# Teaching a nanobody to hold an acidic carrier domain

The target is a carrier domain-containing protein from Oxalobacteraceae. Carrier domains typically ferry reaction intermediates on a flexible arm attached to a conserved serine. The binder is a nanobody, a single antibody domain that grips through loops called CDRs. All structures and binding effects below are predictions from computed models, not measurements, so whether any of these designs really binds is unknown.

Target sequence: MSDFNNRAALEQKIADILRKLLMIEDDIVLDVKADLVGQIGLDSIEAFDAVATLHEILGESIPTTFNPKASNSIDLLSTYIFQQFGDTGVGKILAVDIDELNMADADDSL

Starting nanobody: EVQLLESGGGLVQAGDSLRLSCAASGRTSSIKASGWFRQAPGKEREFVAAIGSSSGVTYYADSVKGRFTISRDNAKNTVYLQMNSLKPEDTAIYYCAAASGYDLLRRRSERLYDYWGQGTQVTVSS

Predicted starting complex, target first:
Amino acid sequence: MSDFNNRAALEQKIADILRKLLMIEDDIVLDVKADLVGQIGLDSIEAFDAVATLHEILGESIPTTFNPKASNSIDLLSTYIFQQFGDTGVGKILAVDIDELNMADADDSL
Amino acid sequence: EVQLLESGGGLVQAGDSLRLSCAASGRTSSIKASGWFRQAPGKEREFVAAIGSSSGVTYYADSVKGRFTISRDNAKNTVYLQMNSLKPEDTAIYYCAAASGYDLLRRRSERLYDYWGQGTQVTVSS
């Protein structure tokens, strides 16, 4: 798969993962370049928690050098994943089954 | 299937330290997050701490931040809660919990956790 096709697929998959984790309504379009906090009202703590979840999917620890600005947009997250984990990490993200991300319904419990 | 067994509880004095252990057995590779909860007499069970199995990110309730440390030994399939500077308010039954889902945003929710230990009593006298 070419790097261009992988990049677009990765961006869409990250969007789908974020939509599931953050319970973003289906009619909200996620702009891959726009700031996530402004776009969906996500606070920075929730954004970092989503980053931690992505690393659980990758099976990798968060580097001590992690730049929190990488979580500002889907575009920046995609760049981070490519740079940090290469094609192997991209493949792990692309392989995620959205329906298997979380068995718990936290909205019902909160 | 995963089984969790807590140990290390006891009676201590304020200012003392205790280390709780949670040994996991069974299909331990399915565990994506581990946590500690506690329930004081007359209160609802509350979140204490959590750790992501791969990411290594740790989370703490405000009431224990700076005093408690969660850690994990993957070789032993064991999660620890180091409790320093204990206060009478820390008196509770402490429960270990484990989750097979990836969603660390819901770490405070009991529903994230599929597996629970039986609890171990911690009593802190003044």

Residues are numbered sequentially along each chain. In the starting model, two loops do the work. In CDR2, the backbones of Ser53, Ser54 and Ser55 hydrogen-bond to the target's Glu56, Val57 rests against the target's Phe48, Ala52 and Ile62, and Tyr59 hydrogen-bonds to its Asp49. In CDR3, Tyr102 lies against the target's Glu56, Ile57 and Leu101, Leu104 sits on Ala52 and Glu56, and Arg107 forms a salt bridge with Asp49. The site mixes greasy patches with many acidic side chains.

Each step below mutates the incumbent, the best design so far.

## Step 1: Y102M and D103M

Y102M with D103M on the target: probable impairment, so the incumbent stayed. Both residues are in CDR3. Tyr102 had covered the target's Glu56, Ile57 and Leu101, while Asp103 touched Leu21. The model found no reliable placement for the double mutant. Methionine is greasy but lacks tyrosine's aromatic ring, which may be what was missed, though the pair was not separated.

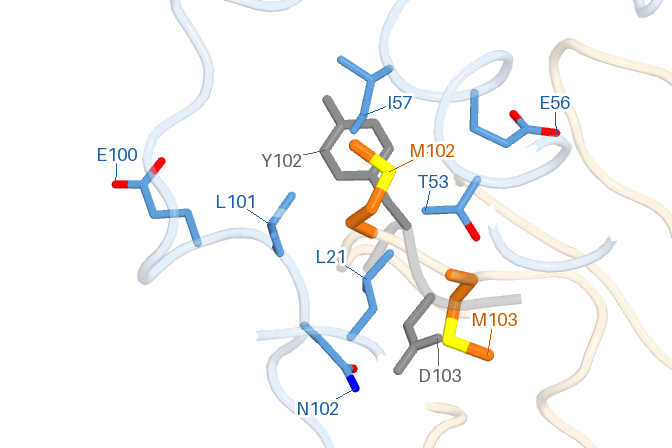
Y102M and D103M laid onto the earlier pose, near target residues Glu56, Ile57 and Leu101, with old side chains gray, new ones orange and the target blue. The close-ups each come from a single predicted structure, whose polar contacts are dashed; only those that persist from model to model count as bonds in the text.

## Step 2: G56Y, R106V and L112Y

It seems that G56Y, R106V and L112Y, placed together in the incumbent, are unfavorable to predicted binding. None was kept. Gly56 (CDR2) and Leu112 (CDR3) had made only glancing contact with the target, but Arg106 hydrogen-bonded to the backbone of its Leu21. No trustworthy pose emerged. Valine cannot form that side-chain hydrogen bond, a plausible part of the loss.

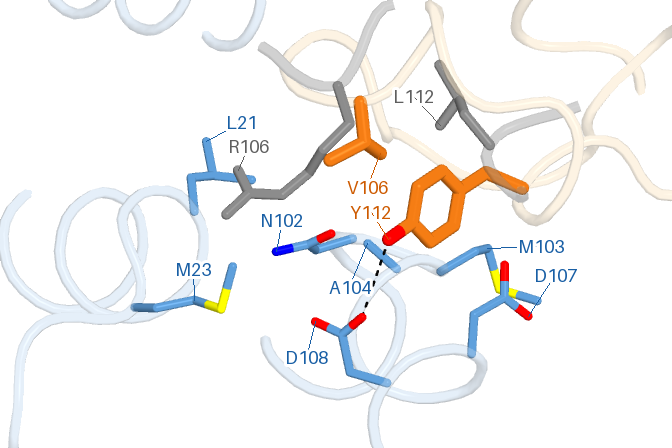
R106V and L112Y near target residues Leu21, Asn102 and Ala104.

## Step 3: G101K, L105F and S109N

G101K, L105F and S109N together are predicted to improve binding, and all three were carried forward. In CDR3, Gly101 had no steady contact, whereas Lys101 lay against the target's Glu100, Leu101 and Asn102. Phe105 only grazed Asp49, which Leu105 had covered more fully, and Asn109 brushed Asp108. Tyr102 gave up its backbone bond to Thr53 but gained contacts with Val96 and Glu100. A positive lysine beside acidic Glu100 is a likely contributor, but the three mutations came as a set.

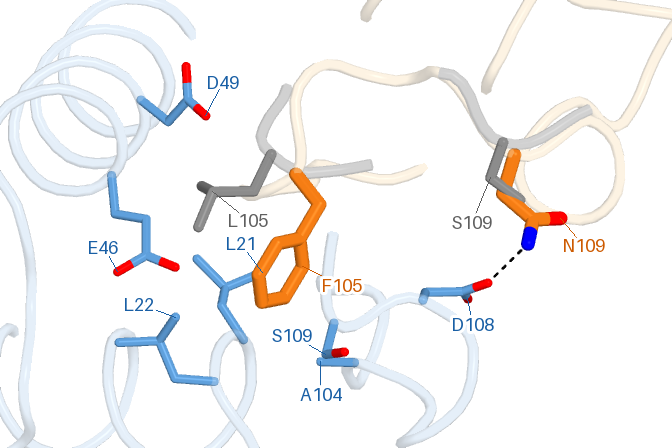
L105F and S109N near target residues Leu21, Asp49 and Asp108.

## Step 4: S53G, K101N and L104F

S53G, K101N and L104F on the target: probable impairment, and the incumbent held. Gly53 kept the backbone bond to the target's Glu56. Asn101 made weaker contact than Lys101 had, and Phe104 moved from Leu21, Leu22 and Asp49 to Ala52 and Glu56. Tyr102 lost its contacts with Val96 and Glu100, though Phe105 gained some with Leu21, Glu46 and Asp49. Losing lysine's positive charge near Glu100 may have hurt.

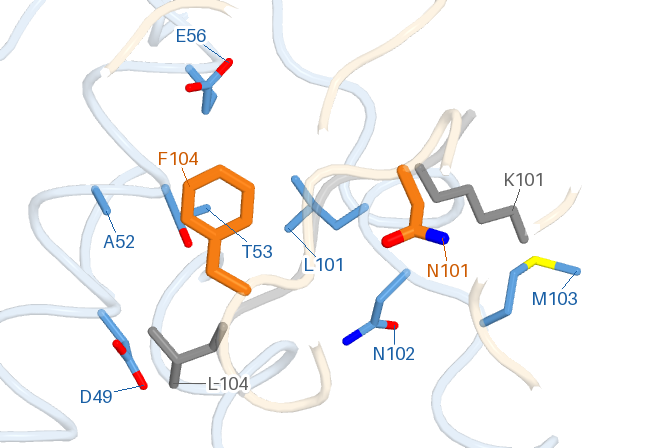
L104F and K101N near target residues Ala52, Glu56 and Asn102.

## Step 5: S55L

It seems that S55L, placed in the incumbent, is strongly unfavorable to predicted binding. It was dropped. Ser55, in CDR2, had bonded to the target's Glu56 through its backbone and made a further hydrogen bond to the same residue. With leucine, the model could not settle on a pose. Leucine is bulkier and has no hydroxyl to offer Glu56, which probably explains the fall.

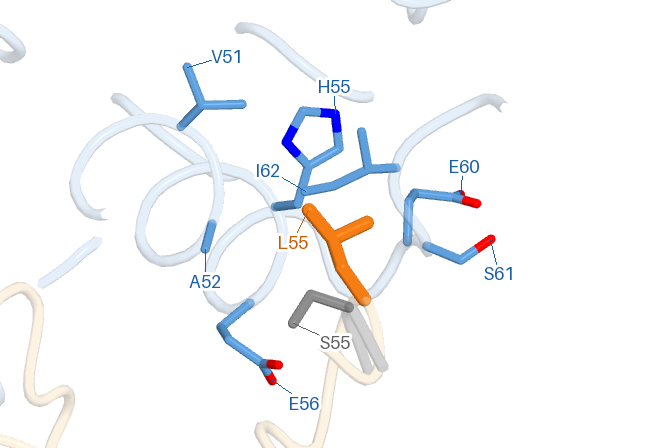
S55L laid onto the earlier pose, near target residues Glu56, Glu60 and Ile62.

## Step 6: Y59D, R106K and N109D

Y59D, R106K and N109D together are predicted to weaken binding severely, and none was adopted. In the incumbent, Tyr59 hydrogen-bonded to the target's Asp49, Arg106 formed a salt bridge with that same aspartate and covered Ile45, and Asn109 skimmed Asp108. The mutant had no dependable pose. Two of the swaps put a negative charge near a target aspartate, where repulsion is a reasonable suspicion.

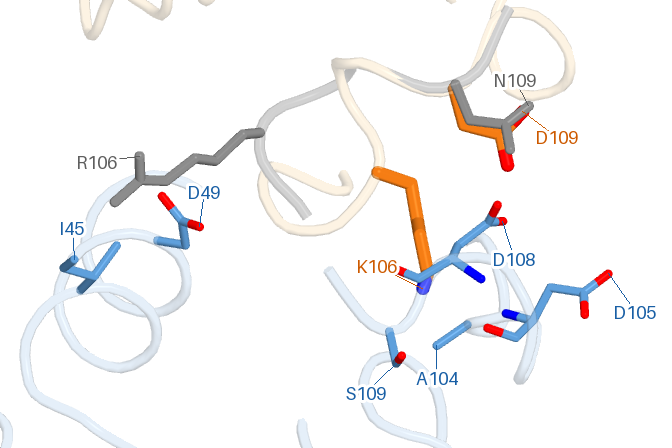
R106K and N109D laid onto the earlier pose, near target residues Ile45, Asp49 and Asp108.

## Step 7: Y102E and R106I

Y102E with R106I on the target: probable severe impairment, leaving the incumbent in place. Tyr102 had been a broad CDR3 contact, touching the target's Glu56, Ile57, Val96, Glu100 and Leu101, and Arg106 held Asp49. The modelled complex fell apart. Isoleucine has no charge with which to keep the salt bridge, one likely cause, though Tyr102 changed too.

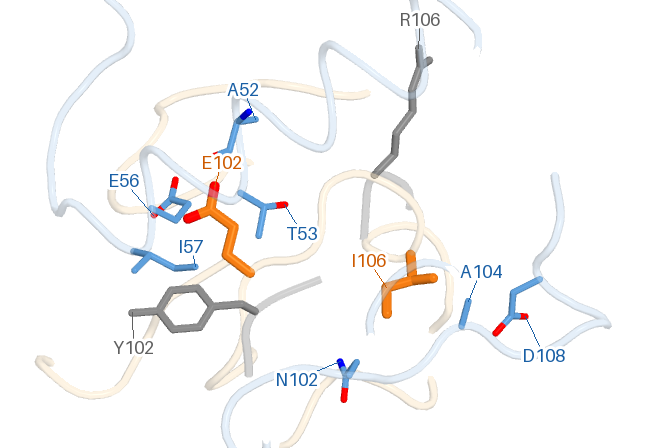
Y102E and R106I laid onto the earlier pose, near target residues Glu56, Ile57 and Asn102.

## Step 8: V57L and Y59T

It seems that V57L and Y59T, placed in the incumbent, are highly unfavorable to predicted binding. Neither was kept. These CDR2 neighbors had divided the work: Val57 sat against the target's Phe48, Ala52 and Ile62, while Tyr59 hydrogen-bonded to Asp49. No stable arrangement replaced them. Threonine is much smaller than tyrosine and may fall short of Asp49. The part played by V57L is unknown.

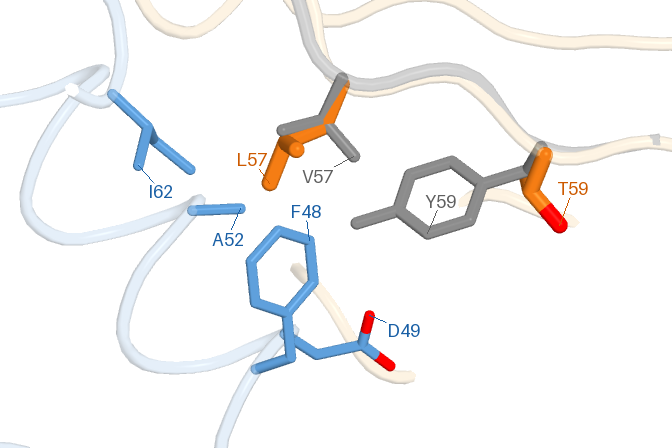
V57L and Y59T laid onto the earlier pose, near target residues Phe48, Asp49 and Ile62.

## Step 9: S54T

S54T is predicted to weaken binding by a large margin, so Ser54 stayed. This CDR2 residue had bonded through its backbone to the target's Glu56 and nestled against Gly59. Threonine keeps the hydroxyl but adds a methyl group, and the model lost its confidence in the pose. A tight fit, with little room for extra bulk, is the simplest inference.

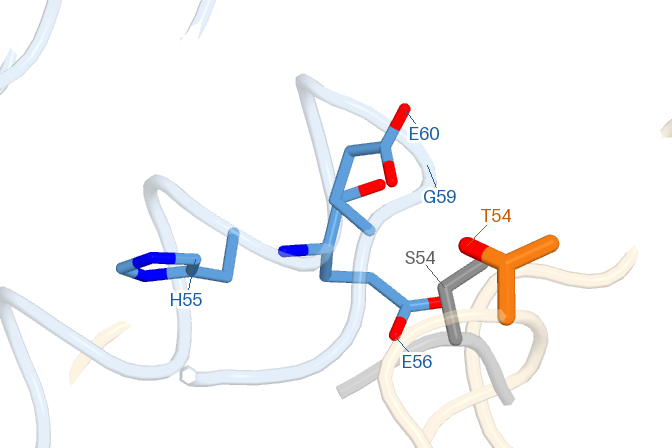
S54T near target residues Glu56 and Gly59.

## Step 10: F105L

F105L on the target: probable improvement, and it was carried forward, restoring the starting residue at this CDR3 position. Phe105 had only grazed the target's Asp49, and Leu105 made no steady contact at all. Elsewhere, the side chain of Arg107 gained a hydrogen bond to the backbone of Leu21. The smaller leucine may let the loop settle better, but the contacts give only a thin explanation.

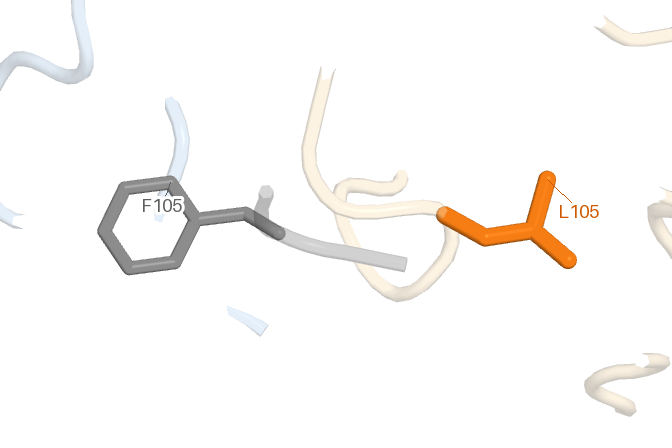
F105L with the old binder laid onto the new pose, where no target residue is close enough to be drawn.

## Step 11: V57Y, D103W and L112Y

It seems that V57Y, D103W and L112Y, placed together in the incumbent, are very unfavorable to predicted binding. All three were discarded. Val57 had covered the target's Phe48 and Ala52, Asp103 had bonded to Thr53 and Asn102, and Leu112 had rested on Asn102 and Asp108. The mutant lacked a credible pose. Every swap introduced a larger, aromatic side chain, so crowding is a fair guess.

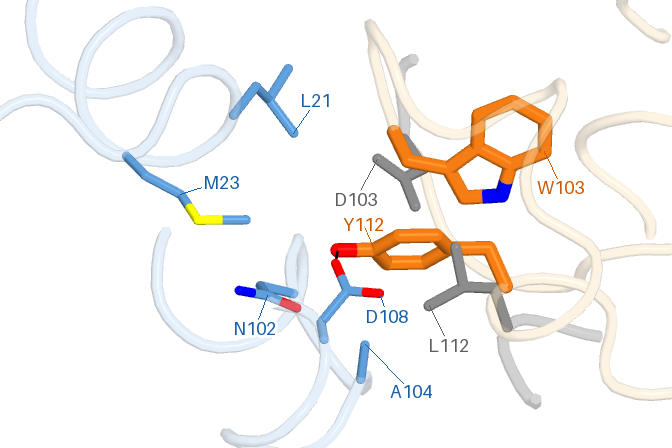
D103W and L112Y near target residues Leu21, Asn102 and Asp108.

## Step 12: S54A and D103I

S54A and D103I together are predicted to improve binding, and both joined the incumbent. Ala54 preserved every contact Ser54 had made with the target's Glu56 and Gly59. Ile103 kept the backbone bond to Thr53 but lost the hydrogen bond to Asn102, and contacts from Arg107 and Arg111 disappeared as well. The contacts therefore do not explain the gain. Removing aspartate's negative charge from an acidic neighborhood may have helped, although D103M and D103W did that too, in sets that fared poorly.

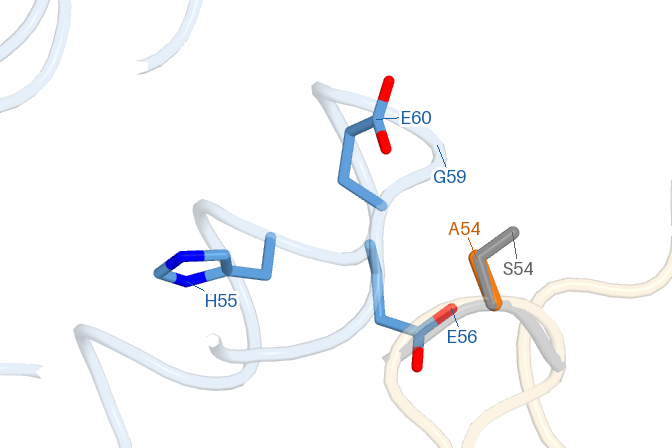
S54A near target residues Glu56 and Gly59.

## Step 13: S34T

S34T on the target: probable wash, and the incumbent kept its serine. Residue 34 lies in CDR1 and had no steady contact with the target as either serine or threonine. A small change away from the interface would be expected to matter little.

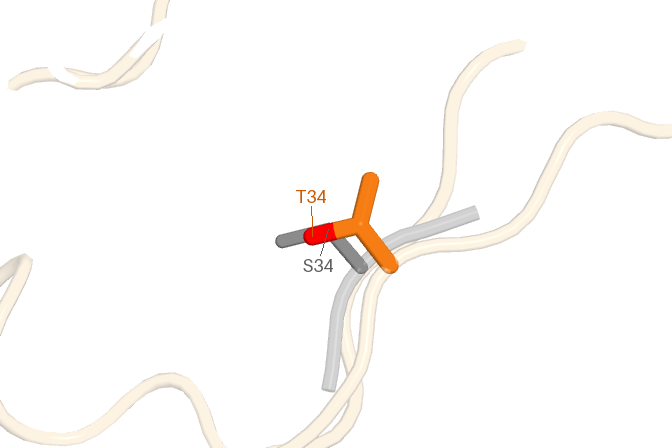
S34T, with no target residue close enough to be drawn.

## Step 14: S53T, A54S and Y102R

It seems that S53T, A54S and Y102R, placed in the incumbent, are severely unfavorable to predicted binding. None was retained. Ser53 and Ala54 had both bonded through their backbones to the target's Glu56, and Tyr102 had spread over Glu56, Ile57, Val96, Glu100 and Leu101. The model offered no convincing pose. Even with acids nearby, arginine's positive charge did not rescue the set, which suggests that tyrosine's aromatic ring matters here.

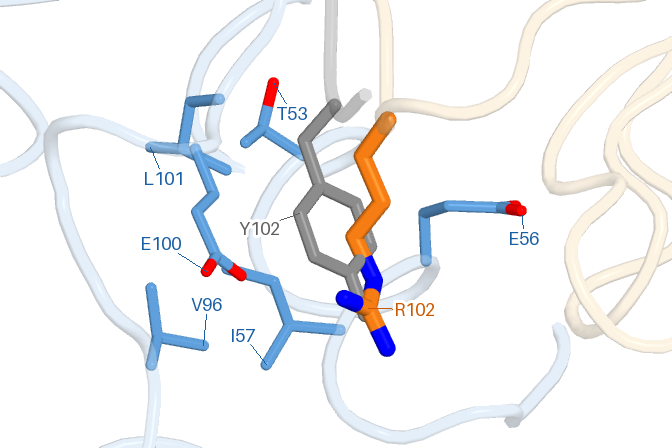
Y102R near target residues Glu56, Ile57 and Glu100.

## Step 15: K101P and L104F

K101P with L104F is predicted to weaken binding drastically, and the incumbent remained. Lys101 had hydrogen-bonded through its side chain to the backbone of the target's Asp99 and covered Glu100, Leu101 and Asn102. Pro101 merely skimmed Glu100 and Asn102. Phe104 held on to Leu21 and Asp49 and reached Leu22 and Ala50, and Tyr59 hydrogen-bonded to Asp49. Proline has neither lysine's charge nor its amino group, a likely source of the loss.

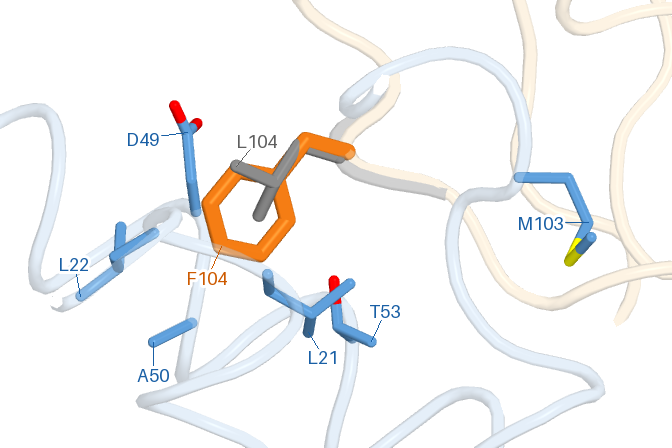
L104F near target residues Leu21, Asp49 and Ala50.

## Step 16: S53A, S55T and L104F

S53A, S55T and L104F on the target: probable wash, so none was carried forward. Ala53 kept its backbone bond to the target's Glu56. Thr55 kept both of its hydrogen bonds to Glu56 and also touched His55, while Phe104 spread over more residues, including Ala50 and Thr53. Threonine retains serine's hydroxyl, which may be why position 55 tolerated this change.

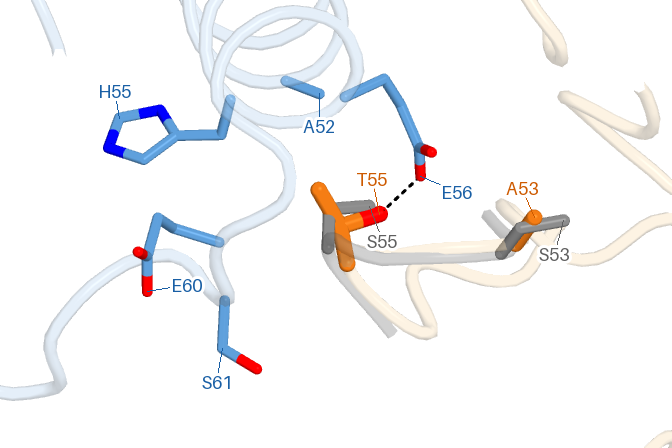
S55T and S53A near target residues His55 and Glu56.

## Step 17: R108P

It seems that R108P, placed in the incumbent, is favorable to predicted binding. It was carried forward. Neither Arg108 nor Pro108 made steady contact with the target, so the contacts do not account for the gain. Proline is rigid, and it may help to hold CDR3 in a suitable shape.

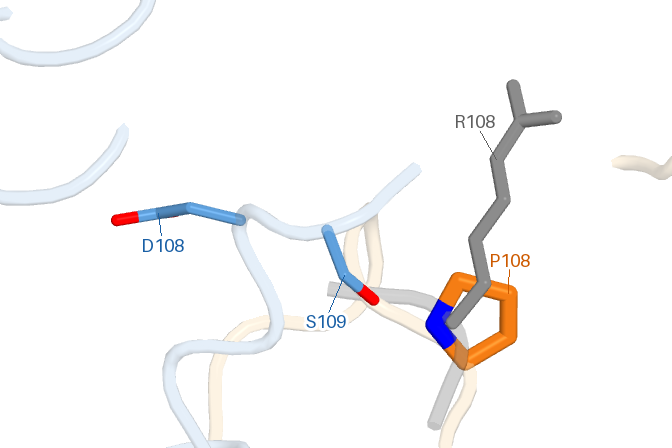
R108P near target residues Asp108 and Ser109.

## Step 18: G52R

G52R is predicted to weaken binding greatly, and Gly52 stayed. This CDR2 glycine had barely met the target's Glu56. Arginine's charge might seem to suit that acid, yet no reliable pose resulted. Its size is the likelier problem at such a close approach.

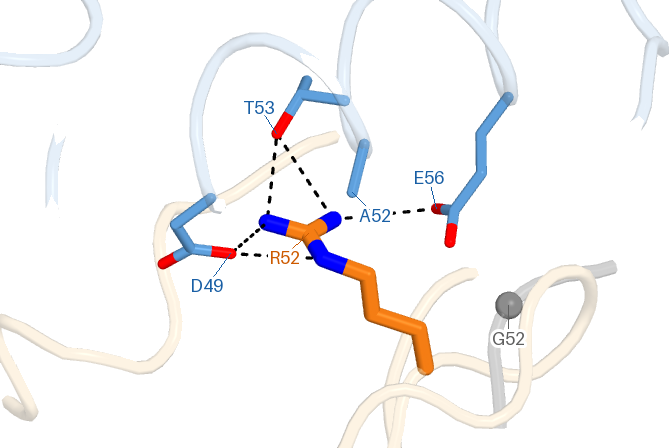
G52R near target residues Asp49, Ala52 and Glu56.

## The final design

The best design is the incumbent from step 17, predicted to be far better than the start. It carries S54A, G101K, D103I, R108P and S109N, with Leu105 back as it began.

Final nanobody: EVQLLESGGGLVQAGDSLRLSCAASGRTSSIKASGWFRQAPGKEREFVAAIGSASGVTYYADSVKGRFTISRDNAKNTVYLQMNSLKPEDTAIYYCAAASKYILLRRPNERLYDYWGQGTQVTVSS

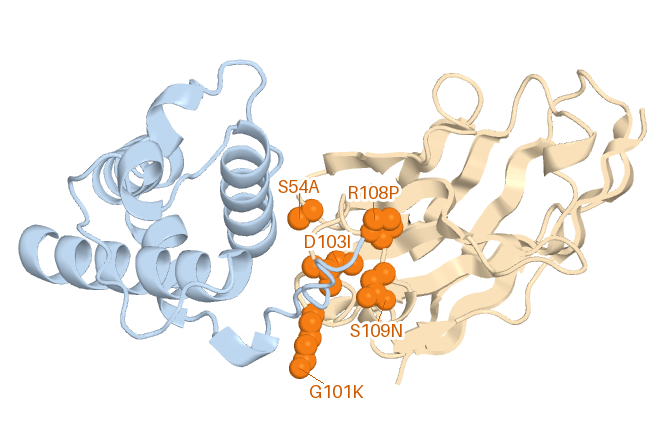
The whole final complex, with the target pale blue, the binder pale orange and the changed side chains as orange spheres.

## What this target wants from a binder

The predictions favor a compact CDR2 lying close to the target's Glu56. Position 52 is best left as glycine and 54 kept very small, with alanine serving well and threonine poorly. Position 55 favors a small side chain with a hydroxyl, not leucine. Position 53 seems to work mainly through its backbone. Val57 and Tyr59 look worth keeping, since every set that changed them did badly, though neither was tested alone.

In CDR3, the predictions favor a positive, flexible lysine at 101, near Asp99 and Glu100, and an aromatic tyrosine at 102. Arginine at 106 suits Asp49, and even lysine there belonged to a failing set. Leucine beat phenylalanine at 105 in a direct swap, while phenylalanine at 104 never brought a gain. Isoleucine at 103 and asparagine at 109 arrived in successful sets, so their own shares are uncertain. Proline at 108 helped alone, without any contact to explain it.

What to avoid is extra bulk where CDR2 runs close to the target, and new negative charge facing its acidic surface.